# Nanobody mutations against a streptococcal DUF5082 protein

The target is a DUF5082 domain-containing protein from Streptococcus, possibly just one domain of it.

Target sequence: MAKSETTIALENELAALEKKIEALKAASSALEGVSTNVPTTKDDMESLHVAGQKYDEEYDKEQDDIKNSSNKYVSVKTSTQEVINEQITALALDLFETNMALFQSRAQDRLAEIEAAKNAKK

Starting nanobody, numbered sequentially along the chain: EVQLQASGGGFVQPGGSLRLSCAASGATVSSNNMGWFRQAPGKEREFVSAISSGGSPYHYYADSVKGRFTISRDNSKNTVYLQMNSLRAEDTATYYCAWFTSRGRYSSYRYWGQGTQVTVSS

Co-folded model of the target and the binder:
């Protein structure tokens, strides 16, 4: 099959888009595996009530600090996943348009090949 | 302002069928690229299918749905459809209708609404 420069360029662009999409999916999968749960020790520490109110105050402060860090971490993970999803979506639309252009370019190459064969028999 | 309303989701057994509808206002479906995306909890957004603008549209499907899903357009109702046949458990997701402009191979897109839930379960 004789390929025009346009068809070759579109085939290369398609391959590059596929690589970018796979890289973003891999990044999304890696991010998904990162734990955002920070264990609290409140349930484990309730049996230590005998230690007094001062200890309970320090325990509660520590749990608040852990919870605040966990909430910040979850927020960063969520916004990063949304950015990755939006990029995957944009690349998928580029993939659609590139496939459509490639279908059209290959049809044009086939017609040019047929016409060239007719002229060569003159 | 473009408004898209996706509908037609539901609960269905494996092997069943559903037809999703995307009614548009503020834009003409034949003048724009229209498509469907889906997202299951904990997974990245996945491109499903698209139909190009114009009178002789190009139809495109993700490999995971080829031969089972058919995208179509009814210009008199300004509506795009997704006919989903031979549904499988992995098709369970929220399905989103999207409108996007034709800017060569670099498109802009918008999702509208909450999407429509499709659940495939015995």
């Amino acid at each position: 099959m004789a390929k025009s420069e346009t068809t070759i360029a579109l085939e290369n662009e398609l391959a590059a888009l596929e690589k970018k999409i796979e890289a973003l999916k891999a990044a999304s999968s890696a991010l998904e595996g990162v734990s955002t749960n920070v264990p609290t020790t409140k349930d484990d520490m309730e049996s230590l009530h005998v230690a007094g109110q001062k200890y309970d105050e320090e325990y509660d402060k520590e749990q608040d600090d852990i919870k605040n860090s966990s909430n910040k971490y979850v927020s960063v993970k969520t916004s990063t996943q949304e950015v990755i999803n939006e990029q995957i979506t944009a690349l998928a639309l580029d993939l659609f348009e590139t496939n459509m252009a490639l279908f059209q370019s290959r049809a044009q190459d086939r017609l040019a090949e047929i016409e060239a064969a007719k002229n060569a028999k003159k | 302002e473009v408004q898209l309303q996706a509908s037609g989701g539901g609960f269905v057994q494996p092997g069943g069928s559903l037809r999703l509808s995307c009614a548009a206002s503020g834009a003409t479906v034949s003048s724009n690229n229209m498509g469907w995306f889906r997202q299951a909890p904990g997974k990245e957004r996945e491109f499903v299918s698209a139909i190009s603008s114009g009178g002789s549209p190009y139809h495109y499907y993700a490999d995971s749905v080829k031969g089972r899903f058919t995208i179509s357009r009814d210009n008199s109702k300004n509506t795009v459809y997704l006919q989903m046949n031979s549904l499988r458990a992995e098709d369970t997701a929220t399905y989103y209708c999207a409108w996007f402009t034709s800017r060569g191979r670099y498109s802009s897109y918008r999702y509208w609404g909450q999407g429509t839930q499709v659940t495939v379960s015995s």

Every structure and outcome here is computed by a model, and none is measured.

## 1. F100Y/S107E

In the binder's CDR3, F100 rests against target L93 and F96, and S107 against L93. What happens with F100Y/S107E?

Prediction: The variant strongly destabilizes the complex and has no reliable pose. A hydroxyl and a negative charge may both suit this hydrophobic patch poorly, though their effects cannot be separated.

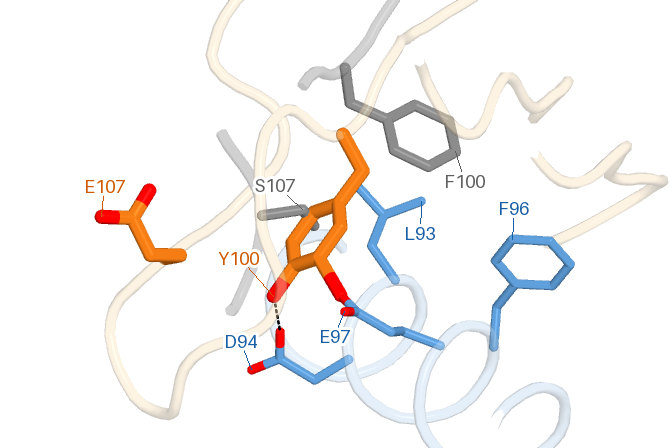
F100Y/S107E near target L93, D94, F96 and E97, with old side chains gray, new ones orange and target residues blue. Here and below, any dashes link polar atoms that lie close in one sampled model; the text goes by what most predictions agree on, which may be fewer bonds.

## 2. Y58D/S102K

Binder Y58, in CDR2, lies across target F96, N99, M100 and F103, while S102 in CDR3 grazes E97. How does Y58D/S102K fare?

Prediction: The complex is greatly destabilized, and the model cannot place the binder with confidence. Trading a broad aromatic ring for a small acid probably forfeits packing, but the lysine may also contribute.

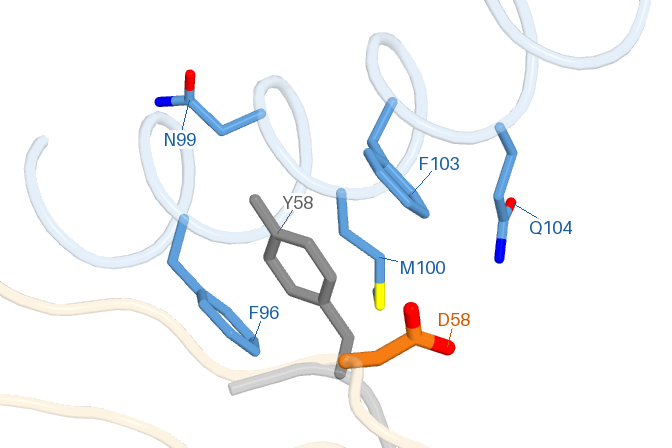
Y58D laid onto the earlier pose, with target F96, N99, M100 and F103.

## 3. Y106R/S107V

Binder Y106, in CDR3, only brushes target D94, and S107 touches L93. What does Y106R/S107V do?

Prediction: Stability is essentially unchanged, so the starting design remains the incumbent, the best so far. R106 forms a salt bridge with target E13. V107 still packs against L93 and gains a backbone hydrogen bond to D94. These contacts do not explain the lack of improvement.

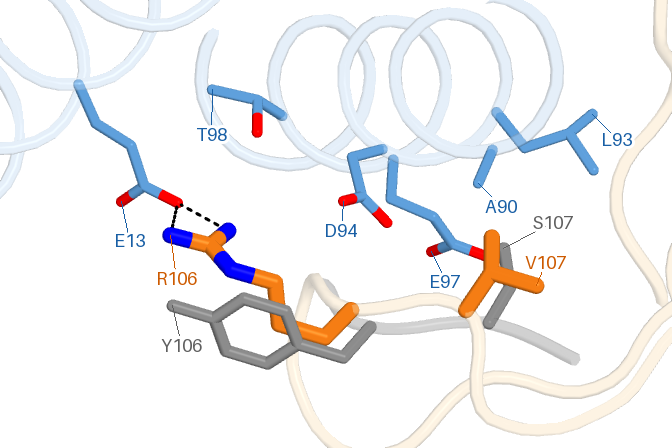
Y106R/S107V with target E13, L93, D94 and E97.

## 4. S107V/R110I

Binder S107 sits against target L93, whereas R110, also in CDR3, has no lasting contact. What follows from S107V/R110I?

Prediction: The pair stabilizes the complex, and this variant becomes the incumbent. V107 and I110 both pack against L93, and V107 makes the backbone hydrogen bond to D94. The pose shifts: binder R45 loses its salt bridge and Y109 its hydrogen bond to target E86, and R105 stops packing against E13.

Enclosing the leucine with branched hydrophobic side chains plausibly outweighs those losses. S107V brought no gain alongside Y106R, which hints that R110I matters, but neither is tested alone.

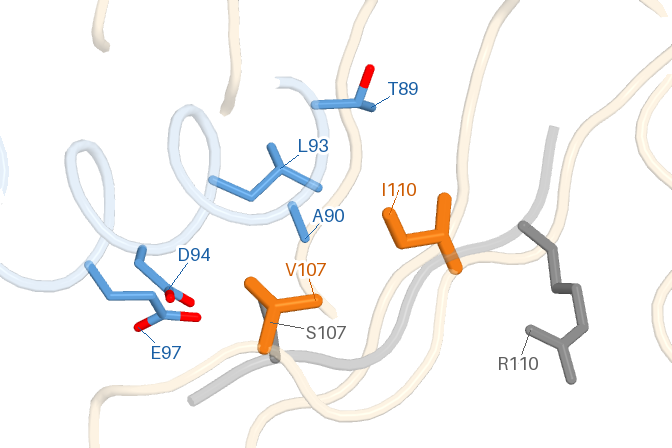
S107V/R110I with target T89, A90, L93 and D94.

## 5. S52D/Y106R

In the new incumbent, CDR2 residue S52 touches target M100, and Y106 skims D94. What is the effect of S52D/Y106R?

Prediction: The mutations sharply destabilize the complex, leaving no dependable pose. Y106R was tolerated in variant 3, so suspicion falls on the aspartate, whose charge would be costly to bury against methionine.

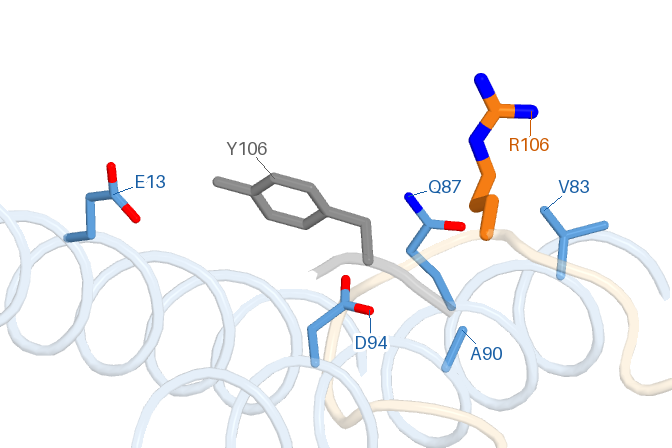
Y106R laid onto the earlier pose, with target E13, A90 and D94.

## 6. S52D/G55D

Binder S52 contacts target M100, while its CDR2 neighbor G55 has no steady partner. How does the complex respond to S52D/G55D?

Prediction: It is heavily destabilized, and the binder's placement is uncertain. Charge beside M100 is again a likely cause, although replacing glycine could also strain the loop.

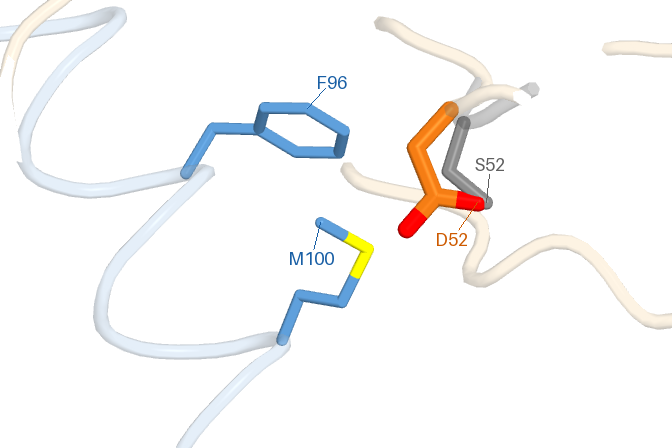
S52D laid onto the earlier pose, beside target F96 and M100.

## 7. S52D/S108T

Binder S52 meets target M100, and S108 in CDR3 makes no consistent contact. What comes of S52D/S108T?

Prediction: A large destabilization results, with no trustworthy pose. S108T adds only a methyl group away from the contacts, making S52D the likelier cause.

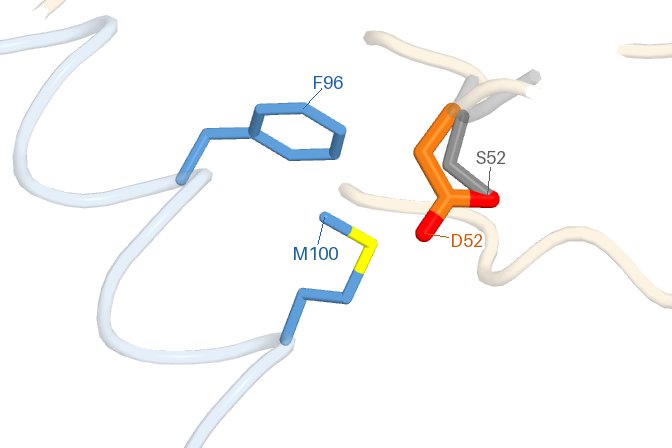
S52D superimposed on the earlier pose, with target F96 and M100.

## 8. Y58W/R105D

Binder Y58 covers target F96, N99, M100 and F103. In CDR3, R105 packs against L10 and forms a salt bridge with E13. What does Y58W/R105D change?

Prediction: The complex is severely destabilized, and no convincing pose emerges. Aspartate would turn the attraction to E13 into repulsion, and tryptophan may be too bulky for the tyrosine's place. Either could be responsible.

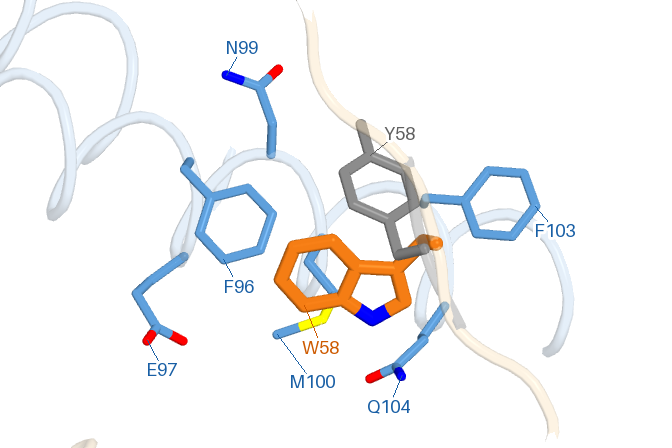
Y58W laid onto the earlier pose, with target F96, N99, M100 and F103.

## 9. F100Y/I110S

Binder F100 and I110 both press against target L93, and F100 also reaches F96. How does F100Y/I110S compare?

Prediction: It destabilizes the complex greatly and yields no reliable pose. As in variant 1, both mutations add polarity around L93, which suggests that this patch prefers nonpolar cover.

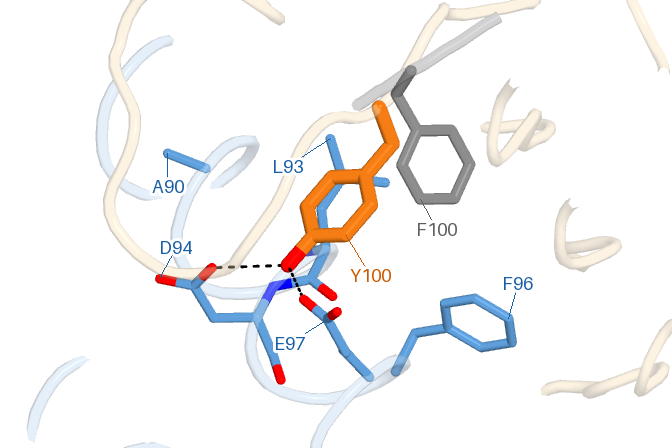
F100Y with target L93, D94, F96 and E97.

## 10. A50Y/Y58F

In CDR2, the small A50 lies against target F96, and Y58 spans F96, N99, M100 and F103. What happens with A50Y/Y58F?

Prediction: The variant is strongly destabilizing, and its pose is unresolved. Y58F removes only a hydroxyl, whereas A50Y adds a whole ring, so crowding against F96 is the more plausible explanation.

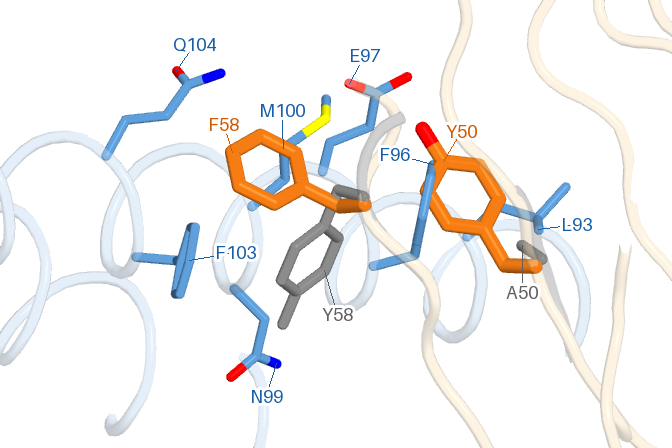
A50Y/Y58F laid onto the earlier pose, with target L93, F96, N99, M100 and F103.

## 11. S52T/S102A

Binder S52 touches target M100, and in this incumbent S102 hydrogen-bonds to E97. What results from S52T/S102A?

Prediction: These small changes destabilize the complex by a wide margin, with no confident placement. Alanine lacks the hydroxyl to bond with E97, and threonine may crowd M100. If so, size matters at position 52 as well as charge.

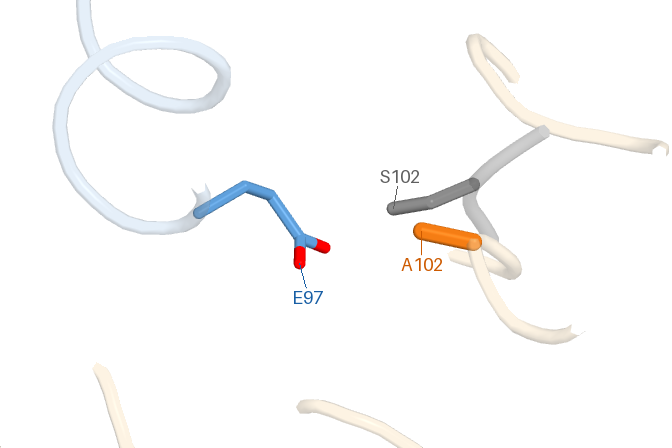
S102A laid onto the earlier pose, beside target E97.

## 12. T28S/Y106R

Binder T28, in CDR1, has no steady target contact, and Y106 lightly touches target D94. What does T28S/Y106R do?

Prediction: The complex is stabilized, and both mutations carry forward in a new incumbent. Binder S28 still makes no steady contact, and R106 only grazes D94. The pose shifts, however: framework E44 now hydrogen-bonds to the target's own S28, binder S102 packs against E97, and R105 packs against E13 again.

The benefit appears indirect. Arginine may suit the acidic surroundings, but the contacts do not show which mutation moves the pose.

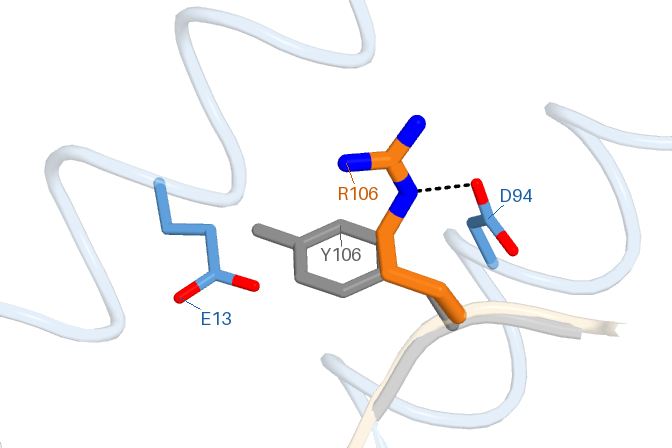
Y106R with target E13 and D94.

## 13. S52D/S108T

Binder S52 still touches target M100, and S108 still lacks a regular partner. How does S52D/S108T fare on the new incumbent?

Prediction: As in variant 7, the complex is greatly destabilized and has no dependable pose. The shifted interface apparently offers no better home for an acid beside M100.

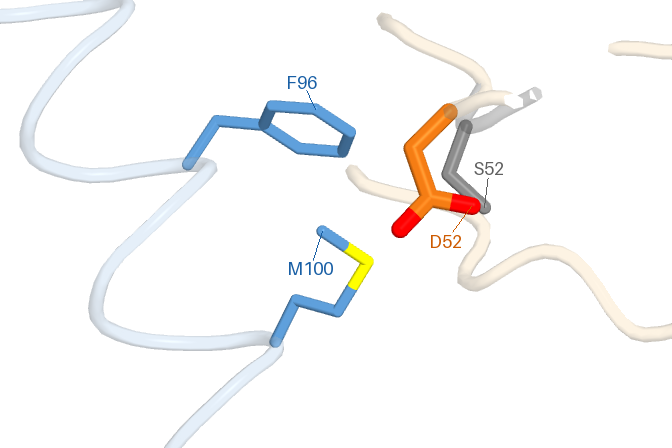
S52D laid onto the earlier pose, next to target F96 and M100.

## 14. S102R/R105P

Binder S102 packs against and hydrogen-bonds to target E97. R105 lies along L10, E13, E97 and T98, with a salt bridge to E13. What follows from S102R/R105P?

Prediction: The pair strongly destabilizes the complex. R102 packs against E97 and forms salt bridges with D94 and E97, but P105 holds no steady contact. The new bridges seem unable to replace the long reach of R105, and proline may also distort CDR3.

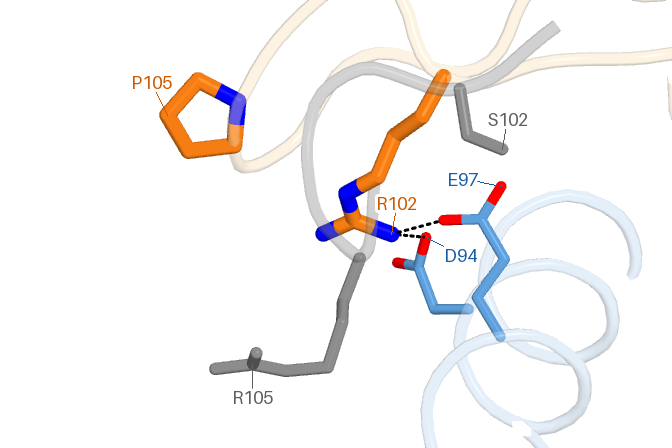
S102R/R105P with target D94 and E97, the old binder laid onto the new pose.

## 15. S52D/R103S

Binder S52 rests on target M100, while R103 in CDR3 has no lasting contact. What is the effect of S52D/R103S?

Prediction: Destabilization is severe, and the pose is uncertain. Besides putting an acid next to M100, the variant removes a positive charge, which may lessen attraction to this acidic helix.

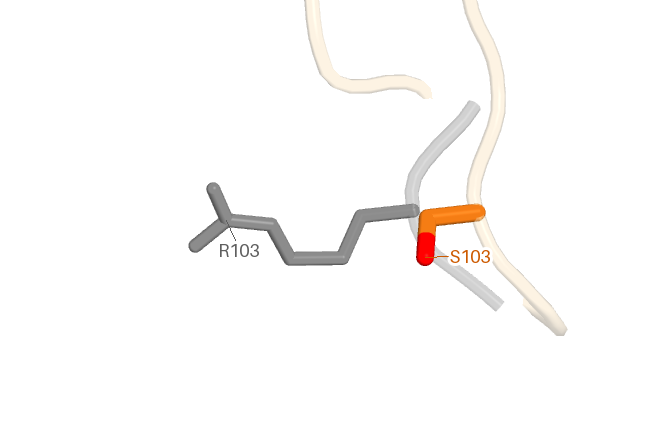
R103S, with no target residue close enough to be drawn.

## 16. S52D/Y109K

Binder S52 packs against target M100. Y109 in CDR3 touched E86, T89, A90 and L93 in the starting design but now has no steady contact. How does S52D/Y109K compare?

Prediction: The complex is greatly destabilized. D52 only brushes M100, and K109 finds no regular partner. Binder E44 loses its hydrogen bond to target S28, and R105 its packing against E13. The weakened M100 contact fits a poor match between aspartate and methionine, though Y109K may share the blame.

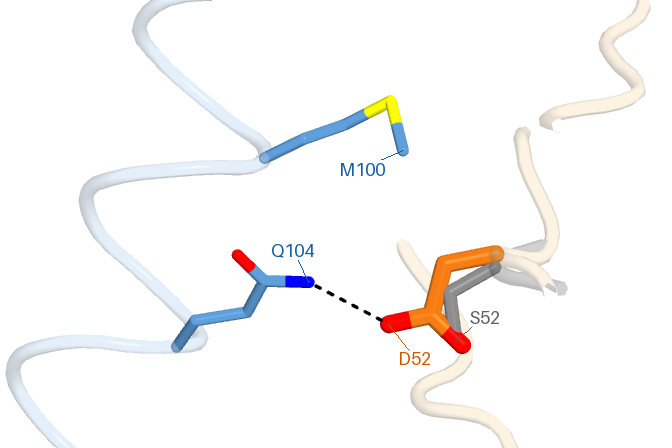
S52D with target M100 and Q104, the old binder laid onto the new pose.

## 17. S52D/G55D

Binder S52 adjoins target M100, and G55 remains without a steady contact. What does S52D/G55D do to this incumbent?

Prediction: It sharply destabilizes the complex, as in variant 6, and gives no reliable pose. S52D never appears alone, but the same result with every partner points to it as the common cause.

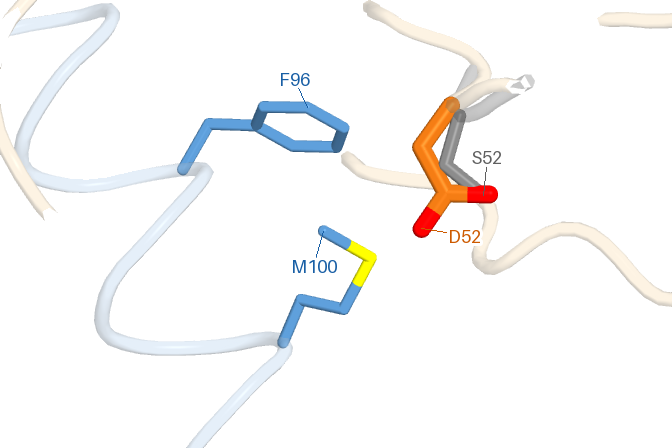
S52D overlaid on the earlier pose, with target F96 and M100.

## 18. S56N/S108T

Neither binder S56 in CDR2 nor S108 in CDR3 consistently touches the target. What happens with S56N/S108T?

Prediction: Stability stays about the same, and the incumbent is kept. Neither new side chain gains a steady contact, which probably explains the tolerance. This also supports S52D as the cause in variants 7 and 13.

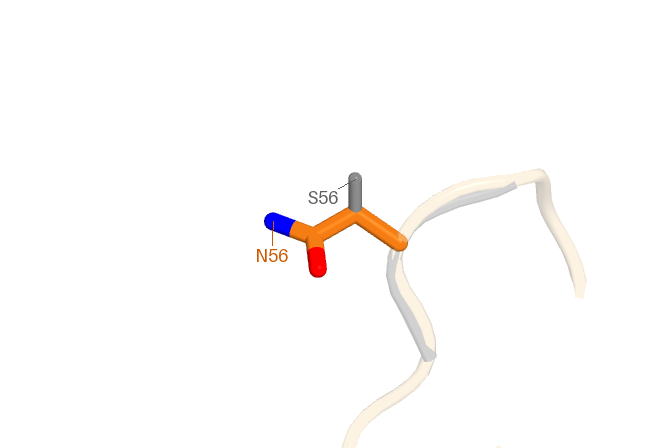
S56N, with no target residue near enough to be shown.

## The best design and what the target wants

Variant 12 is the best overall, carrying T28S/Y106R/S107V/R110I. It is predicted to stabilize the complex greatly relative to the start, and its modelled interface is moderately confident.

Final sequence: EVQLQASGGGFVQPGGSLRLSCAASGASVSSNNMGWFRQAPGKEREFVSAISSGGSPYHYYADSVKGRFTISRDNSKNTVYLQMNSLRAEDTATYYCAWFTSRGRRVSYIYWGQGTQVTVSS

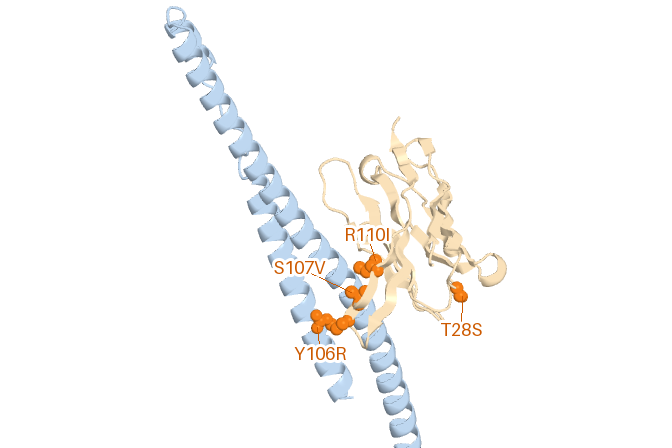
The whole final complex, with the target pale blue, the binder pale orange and side chains that differ from the start as orange spheres.

The predictions favor nonpolar cover along the target helix from T89 to F103. Binder F100, V107 and I110 surround target L93, helped by framework F37 and F47. Further along, they favor keeping the aromatic Y58 across target F96, N99, M100 and F103, with small residues at binder 50 and 52. Binder Y60 and N33, never varied here, also pack against F96 and hydrogen-bond to N99 and E97 respectively.

At the acidic edge, the predictions favor keeping binder S102 as a hydrogen-bond donor to target E97, and R105 for its packing and its salt bridge to E13. Arginine is accepted at 106, and positions 56 and 108 tolerate modest changes.

They disfavor aspartate at binder 52 most consistently. Added polarity around target L93, bulk at binder 50, and replacing Y58 or R105 also look unfavorable, though all of this is inferred from paired mutations. A new salt bridge is not enough reason to expect a more stable complex.